The target is muconolactone Delta-isomerase from Actinomycetes.

Target sequence: MDFLVEIAVALPAGMPVAERAALLERERQRGSELRAAGTLERIWRLPGRLANVGIWTTPDAEALHAALTSLPVWPHAEITVTVLARHPLEGALDGEDRAAG

Starting nanobody, numbered sequentially along the chain: QVQLVETGGGLVQAGGSLRLSCAASGRTSPPFLMAWFRQAPGTEREFVALITRRGKTKYADSVKGRFVISRDNDKNMAYLQMNSLKSEDTAIYYCGATDNAAPRDVRRPESYDYWGQGTQVTVSS

Modelled complex:
Amino acid sequence: MDFLVEIAVALPAGMPVAERAALLERERQRGSELRAAGTLERIWRLPGRLANVGIWTTPDAEALHAALTSLPVWPHAEITVTVLARHPLEGALDGEDRAAG
Amino acid sequence: QVQLVETGGGLVQAGGSLRLSCAASGRTSPPFLMAWFRQAPGTEREFVALITRRGKTKYADSVKGRFVISRDNDKNMAYLQMNSLKSEDTAIYYCGATDNAAPRDVRRPESYDYWGQGTQVTVSS
């Protein structure tokens, strides 16, 4: 299943600069793990905010929730999820589920 | 009950090619993530390649440009095409799989829940 996920992060105003930097680095590392697994397919910065929108792929909503709660910024995140269905126009593209080779 | 079975191992001359296959039986849906690992005597199990359900791939630096991982989701199969084989590629090759969509490190064996028995690849000079 594919999901359109918006994540907006609101860190406490009093968070020390070093702690904030460390948290965001752990978030970057976790995002890279999820990209390597194919869970996080594509991600965009929302300009002017500590926020992003992405395409997430998981077997079901429970798997998506487990992936989202694994993010280091989860305690500070507001998340909006929209379930996506395959559009007939995408049926004309080859190789979407086929392995390279 | 999920079972992975590797085939296609054997003896090959350096510079040669070999194709490994991994069949995932006991399930109707393809695994979320499939990977190949290898283990030479006296070493830890080493990441070789992975492939996602949508066909995105990642390779160990030591095999980039020589090995190609692929999968057939309709047949629940994964393949490893190994070209330009070197003596250092000699190992038991293991197929791993997981349905976990939130793994910590896909290059580590601990991220995979199902394993095959392994198939021996021996590269002679």

Every structure and binding effect here is computed rather than measured.

Problem: The first trial makes L33Q and R104Q in the nanobody. L33 in CDR1 grazes target A37, while R104 in CDR3 sits near the similarly charged target R30. Does the pair damage the interface?

Solution: Yes, predicted binding suffers, and the starting design remains the current lead. Q33 rests against target A37, Q104 only brushes target R30 and E33, and binder F32 shifts from target T39 to T57. Any relief from charge repulsion seems outweighed, though either mutation could carry the cost.

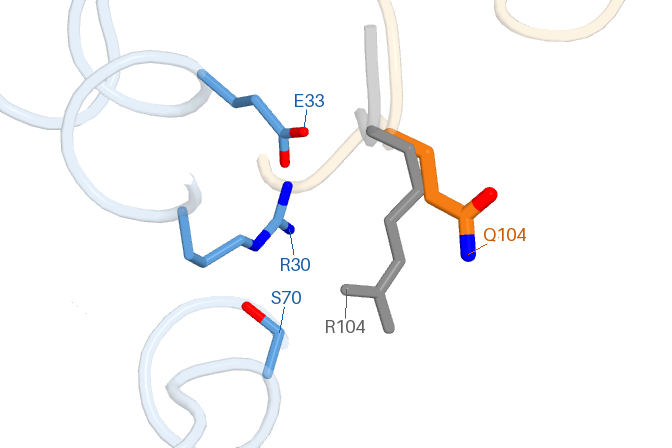
R104Q beside target R30, E33 and S70, with the old side chain gray, the new one orange and target residues blue. In every panel, a dashed line is a polar contact in that particular model; only those that persist from model to model count as bonds in the text.

Problem: Next come F32L, G55Q and V106W. F32 in CDR1 lies against target A37 and T39, G55 in CDR2 skims target A100, and V106 in CDR3 rests on target A36 and A37. Should we expect to keep, gain or lose binding?

Solution: The prediction is a heavy loss, with no reliable placement on the target. Leucine offers less surface than an aromatic ring, and tryptophan may crowd the helix, but their effects cannot be separated.

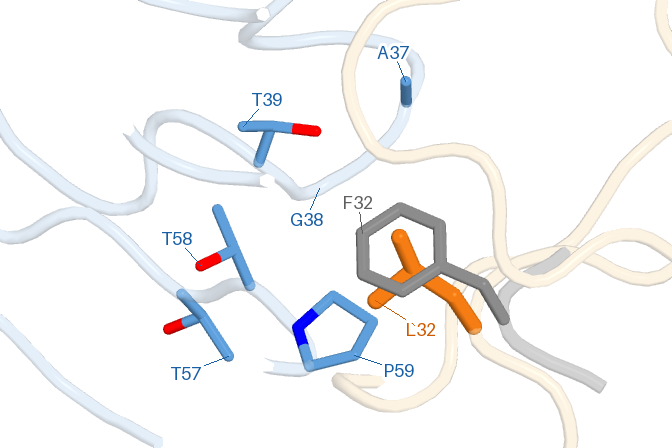
F32L among target A37, T39, T57 and P59.

Problem: K56 in CDR2 has no lasting target contact. A101 in CDR3 makes a backbone hydrogen bond with target T39 and nestles against target T58. What happens to binding with K56E and A101M?

Solution: It likely drops sharply, and no dependable complex emerges. Methionine may be too long for a spot where the chains approach so closely, although the charge reversal could also matter.

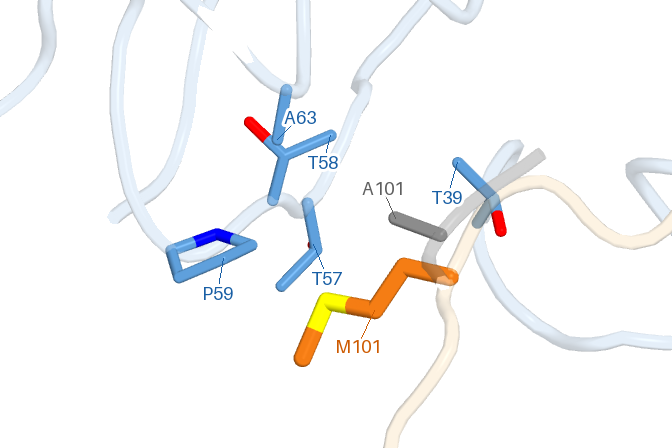
A101M near target T39, T58 and A63.

Problem: Binder L33 grazes target A37, L50 in CDR2 grazes target A36, and binder V106 leans on both alanines. Do L33F, L50A and V106S harm the interface?

Solution: Yes, binding is predicted to suffer badly, and the nanobody's position becomes uncertain. Alanine methyl groups suit nonpolar neighbors, so a polar serine may fit poorly, while the other mutations redistribute bulk around the same patch.

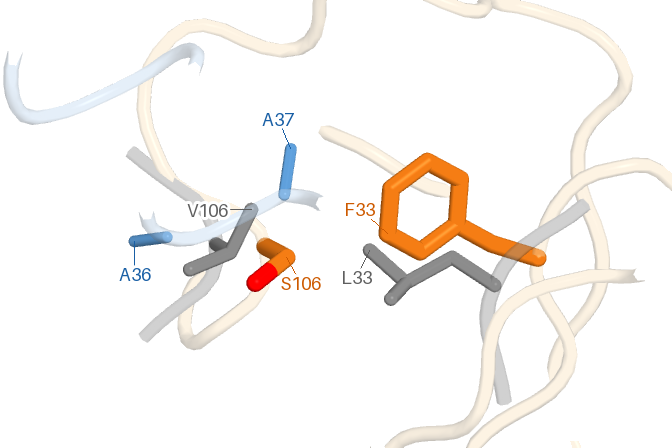
L33F and V106S facing target A36 and A37.

Problem: This trial pairs L50F with P103V. Binder L50 lightly touches target A36, while P103 in CDR3 rests on target A37 and makes a backbone hydrogen bond with target R30. Is binding expected to hold, improve or weaken?

Solution: It is expected to improve, and this variant becomes the current lead. F50 still only grazes target A36, and V103 keeps the hydrogen bond without the packing on target A37. Binder F32 gains contact with target T57 and binder R104 forms a salt bridge with target E33, while binder T52 eases off target G38. Removing proline's ring may let the loop settle differently, but neither mutation is tested alone.

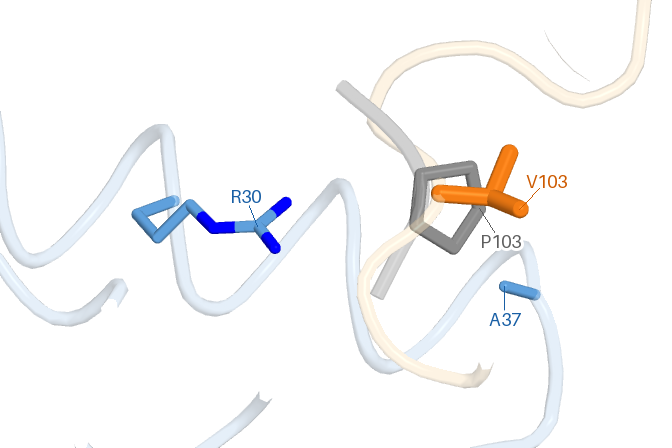
P103V next to target R30 and A37.

Problem: R54 in CDR2 forms a salt bridge with target D2. Binder R104 now lies along target R30 and pairs with target E33. How does binding respond to R54G and R104E?

Solution: It likely goes down, so both arginines stay. G54 has no lasting contact, and E104 merely skims target R30 and E33. The lost salt bridges are a plausible cause, and an opposite charge near target R30 apparently does not compensate.

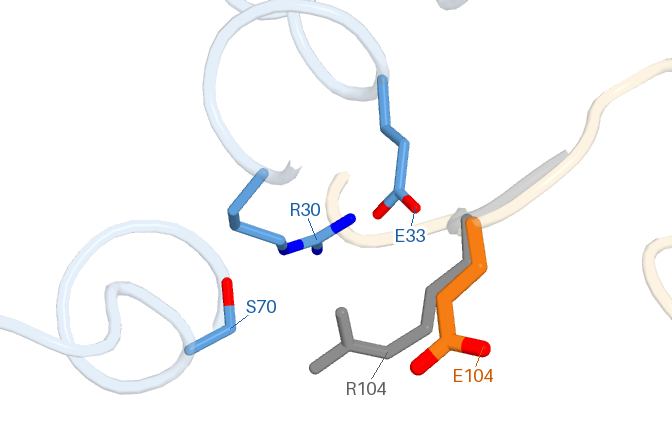
R104E alongside target R30, E33 and S70.

Problem: A102 in CDR3 makes a backbone hydrogen bond with target R30 and tucks against target A67, while binder V106 rests on target A37. Do A102G and V106K damage the interface?

Solution: Yes, severely in the prediction, which finds no convincing bound arrangement. Glycine removes a methyl group and loosens the backbone, while lysine brings charge to a nonpolar patch. Either could unseat CDR3.

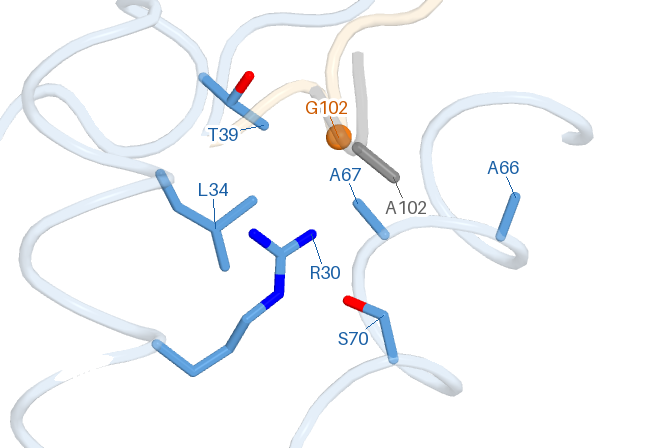
A102G overlaid on the earlier design's pose, near target R30, L34 and A67.

Problem: T52V and R54L both change CDR2, where T52 brushes target A37 and G38 and R54 pairs with target D2. Does the variant keep, gain or lose binding?

Solution: It likely loses a great deal, and its docking is unresolved. Leucine cannot form the salt bridge, and valine swaps threonine's hydroxyl for a methyl, so this edge of the site may need its polar groups.

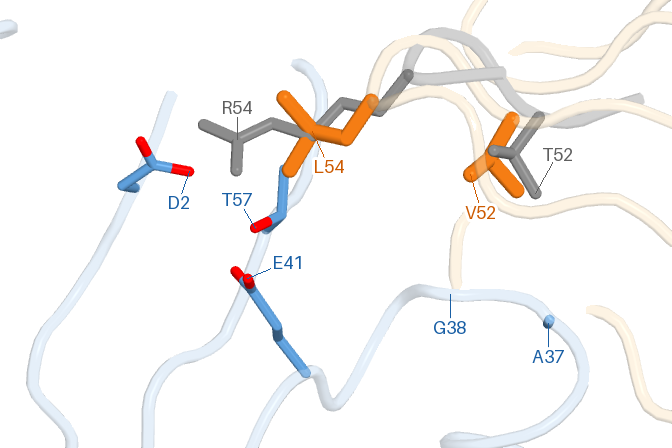
R54L and T52V near target D2, A37, G38 and E41.

Problem: Binder F32 now spreads across target T39, T57, T58 and P59, and binder T52 just reaches target A37 and G38. What do F32W and T52Y do to binding?

Solution: Predicted binding falls steeply, leaving no trustworthy structure. Both mutations add bulk near the same short target loop, where there may be too little room.

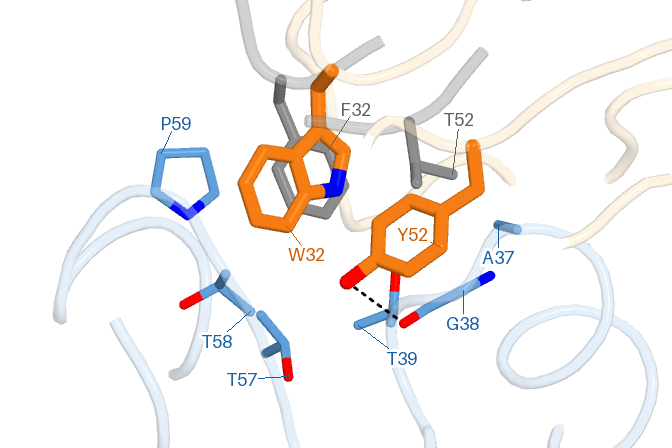
F32W and T52Y around target G38, T39, T57 and P59.

Problem: Binder F50 skims target A36. Binder A102 and V103 make backbone hydrogen bonds with target R30, and A102 also meets target A67. Does combining F50L, A102V and V103Y hurt the interface?

Solution: Yes, binding likely suffers greatly, with no clear binding mode. The starting design already accommodates L50, so suspicion falls on the larger CDR3 side chains, which may push the backbone away from target R30.

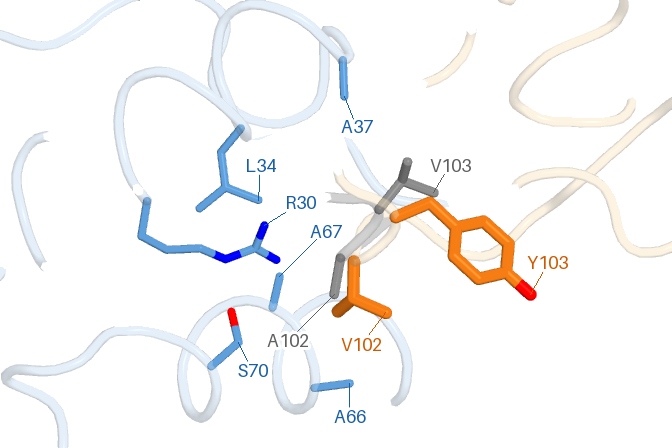
A102V and V103Y near target R30, L34 and A67.

Problem: F50R and V106R replace binder residues that respectively graze target A36 and lean on target A37. Should binding hold, rise or fall?

Solution: It is predicted to fall a long way, and the complex cannot be placed reliably. The target's alanines offer no charge partner, so long, positive side chains are probably a poor match.

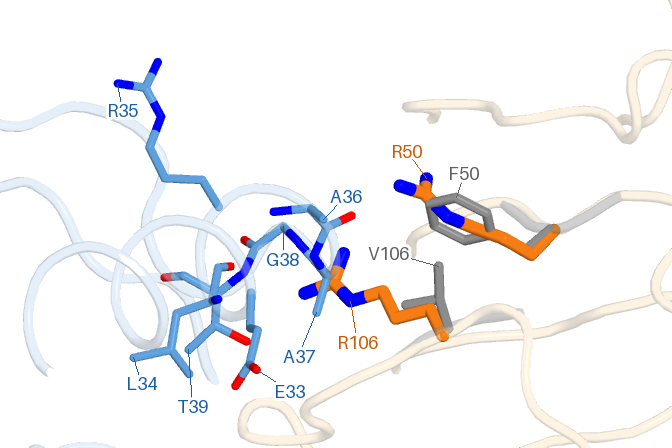
V106R and F50R overlaid on the earlier design's pose, near target R35, A36 and A37.

Problem: Binder L33 sits against target A37, while binder A102 hydrogen-bonds to target R30 and touches target A67. What happens to binding with L33Q and A102V?

Solution: It likely plunges, and no settled pose appears. L33Q still allows a defined complex in the first trial, whereas neither variant carrying A102V has one. That hints that a branched side chain is too wide at 102, although the backgrounds differ.

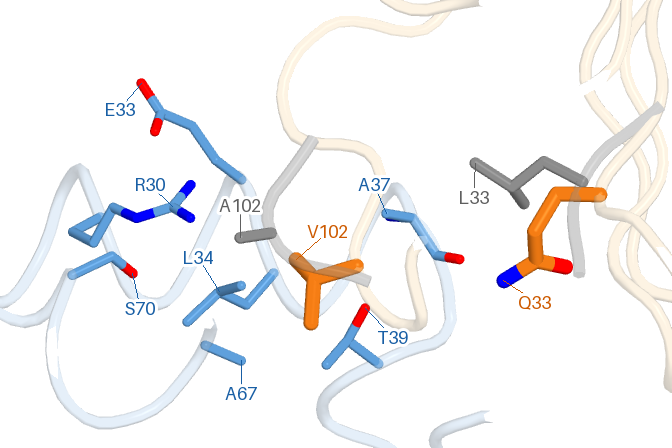
A102V and L33Q overlaid on the earlier design's pose, near target R30, A37 and A67.

Problem: D99 in CDR3 lightly touches target P59, and binder A102 contacts target R30 and A67. Do D99F and A102K weaken the interface?

Solution: Yes, the predicted damage is large, with no credible docking. Lysine may be too long for alanine's space and may be repelled by target R30. The contribution of D99F is unknown.

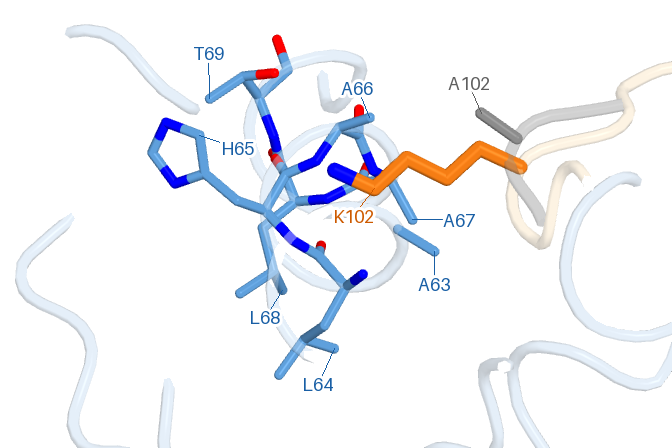
A102K overlaid on the earlier design's pose, beside target A63, A66 and A67.

Problem: R104K and R107L both alter CDR3. R104 lies along target R30 and forms a salt bridge with target E33, while R107 has no regular target partner. Is binding kept, gained or lost?

Solution: Some is likely lost. K104 only brushes target R30 and E33, and L107 has no lasting contact either. Lysine preserves the charge, which suggests that arginine's broad, flat end matters here, though an indirect effect of R107L is possible.

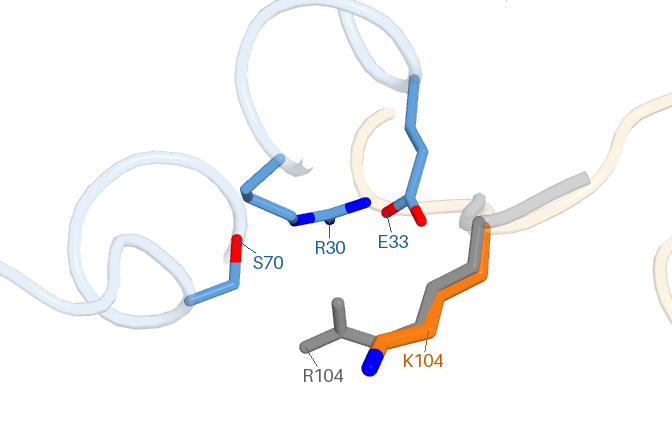
R104K beside target R30, E33 and S70.

Problem: Binder L33 rests on target A37, and binder R104 engages target R30 and E33. Where does binding go with L33I and R104G?

Solution: It likely goes far down. I33 keeps its packing on target A37, and binder T52 and A102 gain contact with target A37 and A66 respectively, but G104 hardly reaches target R30 and E33. The missing side chain at 104, perhaps with a floppier loop, is the likelier cause.

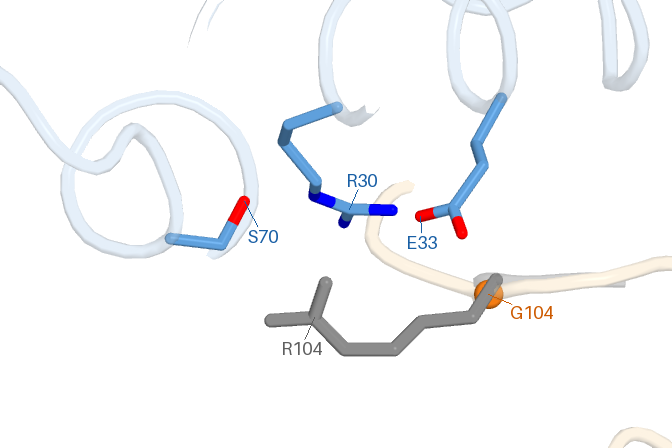
R104G with target R30, E33 and S70.

Problem: This trial combines F50L, K58E and R104Y. Binder F50 grazes target A36, K58 in CDR2 now has no lasting contact, and binder R104 pairs with target E33 while lying against target R30. Does the combination damage the interface?

Solution: No, it likely benefits binding, and all three mutations enter the current lead. Y104 lies against target R30 and E33, while L50 and E58 skim target A36. Binder T52, A101 and V106 add packing on target G38, T39 and A36 respectively. Tyrosine plausibly supplies a flat surface without arginine's repulsion from target R30, but the gain belongs to the set.

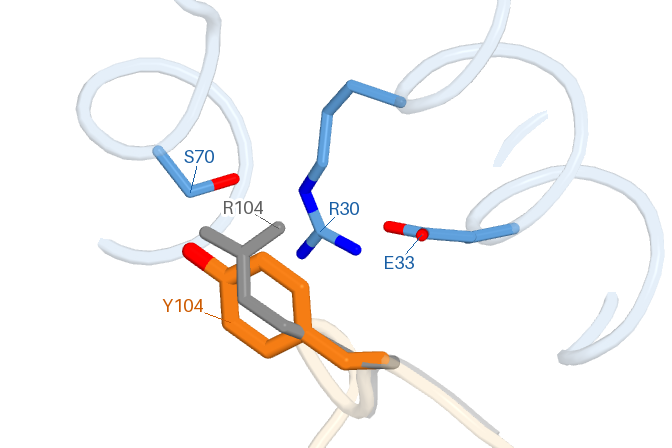
R104Y alongside target R30, E33 and S70.

Problem: Binder R54 now forms salt bridges with target D2 and E41, close to the positive target R98. Binder D99 grazes target P59, and binder A102 still meets target R30 and A67. With R54N, D99F and A102Q, should we expect to keep, gain or lose binding?

Solution: Expect a large loss, with no well-defined complex. Asparagine gives up the charge that suits the target's acidic residues, and glutamine may overfill the space at 102.

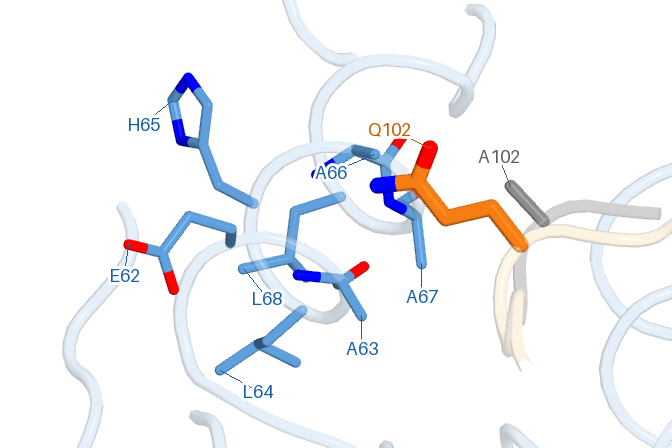
A102Q overlaid on the earlier design's pose, near target A63, A66 and A67.

Problem: Binder F32 covers target T39, T57, T58 and P59, and binder Y104 covers target R30 and E33. What happens to binding with F32S and Y104S?

Solution: It is predicted to drop drastically, and the bound orientation is unclear. Serine is probably too small to replace the packing surface of these rings, though the trial cannot say which ring matters more.

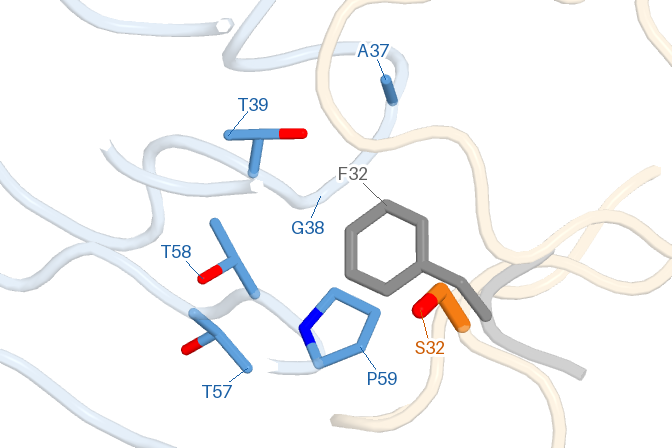
F32S among target T39, T57, T58 and P59.

Problem: In CDR2, L50 brushes target A36 and R53 brushes target P59. Do L50V and R53Y harm the interface?

Solution: No, predicted binding improves, and the variant becomes the current lead. V50 has no lasting contact and Y53 only grazes target T57, while binder L33 and T52 settle against target A37. The mutated residues' own contacts do not explain the gain, which may come from a better fit of their neighbors.

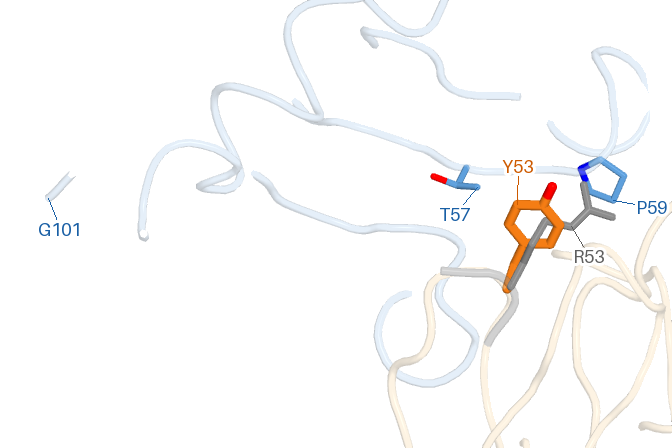
R53Y near target T57, P59 and G101.

This last variant is the best overall and is predicted to bind far better than the start, from which it differs by L50V, R53Y, K58E, P103V and R104Y.

Final nanobody: QVQLVETGGGLVQAGGSLRLSCAASGRTSPPFLMAWFRQAPGTEREFVAVITYRGKTEYADSVKGRFVISRDNDKNMAYLQMNSLKSEDTAIYYCGATDNAAVYDVRRPESYDYWGQGTQVTVSS

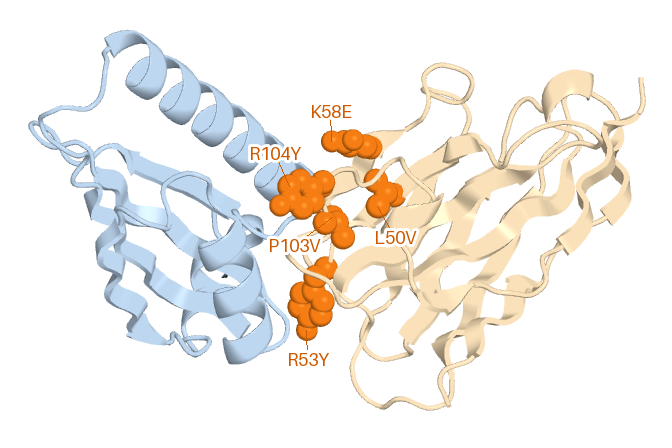
The whole final complex, with the target pale blue, the binder pale orange and side chains that differ from the start as orange spheres.

What does this target want from a binder? Mutations always come in groups here, so preferences at single positions are inferences. The predictions favor a CDR3 that lies close to the target, with backbone hydrogen bonds from binder A101 to target T39 and from binder A102 and V103 to target R30. Alanine suits 101 and 102, and every variant that replaces either fares far worse. Position 104 seems to need a large, flat side chain across target R30 and E33, with tyrosine in the best design.

Around that loop, the predictions favor binder F32 against target T39, T57 and P59, and the modestly sized binder L33, T52 and V106 around target A36, A37 and G38. Binder R54 supplies a positive partner for target D2, and binder K56 hydrogen-bonds to the backbone of target R35. Position 50 is more forgiving, accepting leucine, phenylalanine or valine. The changes to avoid are extra bulk at 52, 101 or 102, glycine at 102, charged, polar or oversized residues at 106, small or slender ones at 104, and the loss of binder F32 or R54.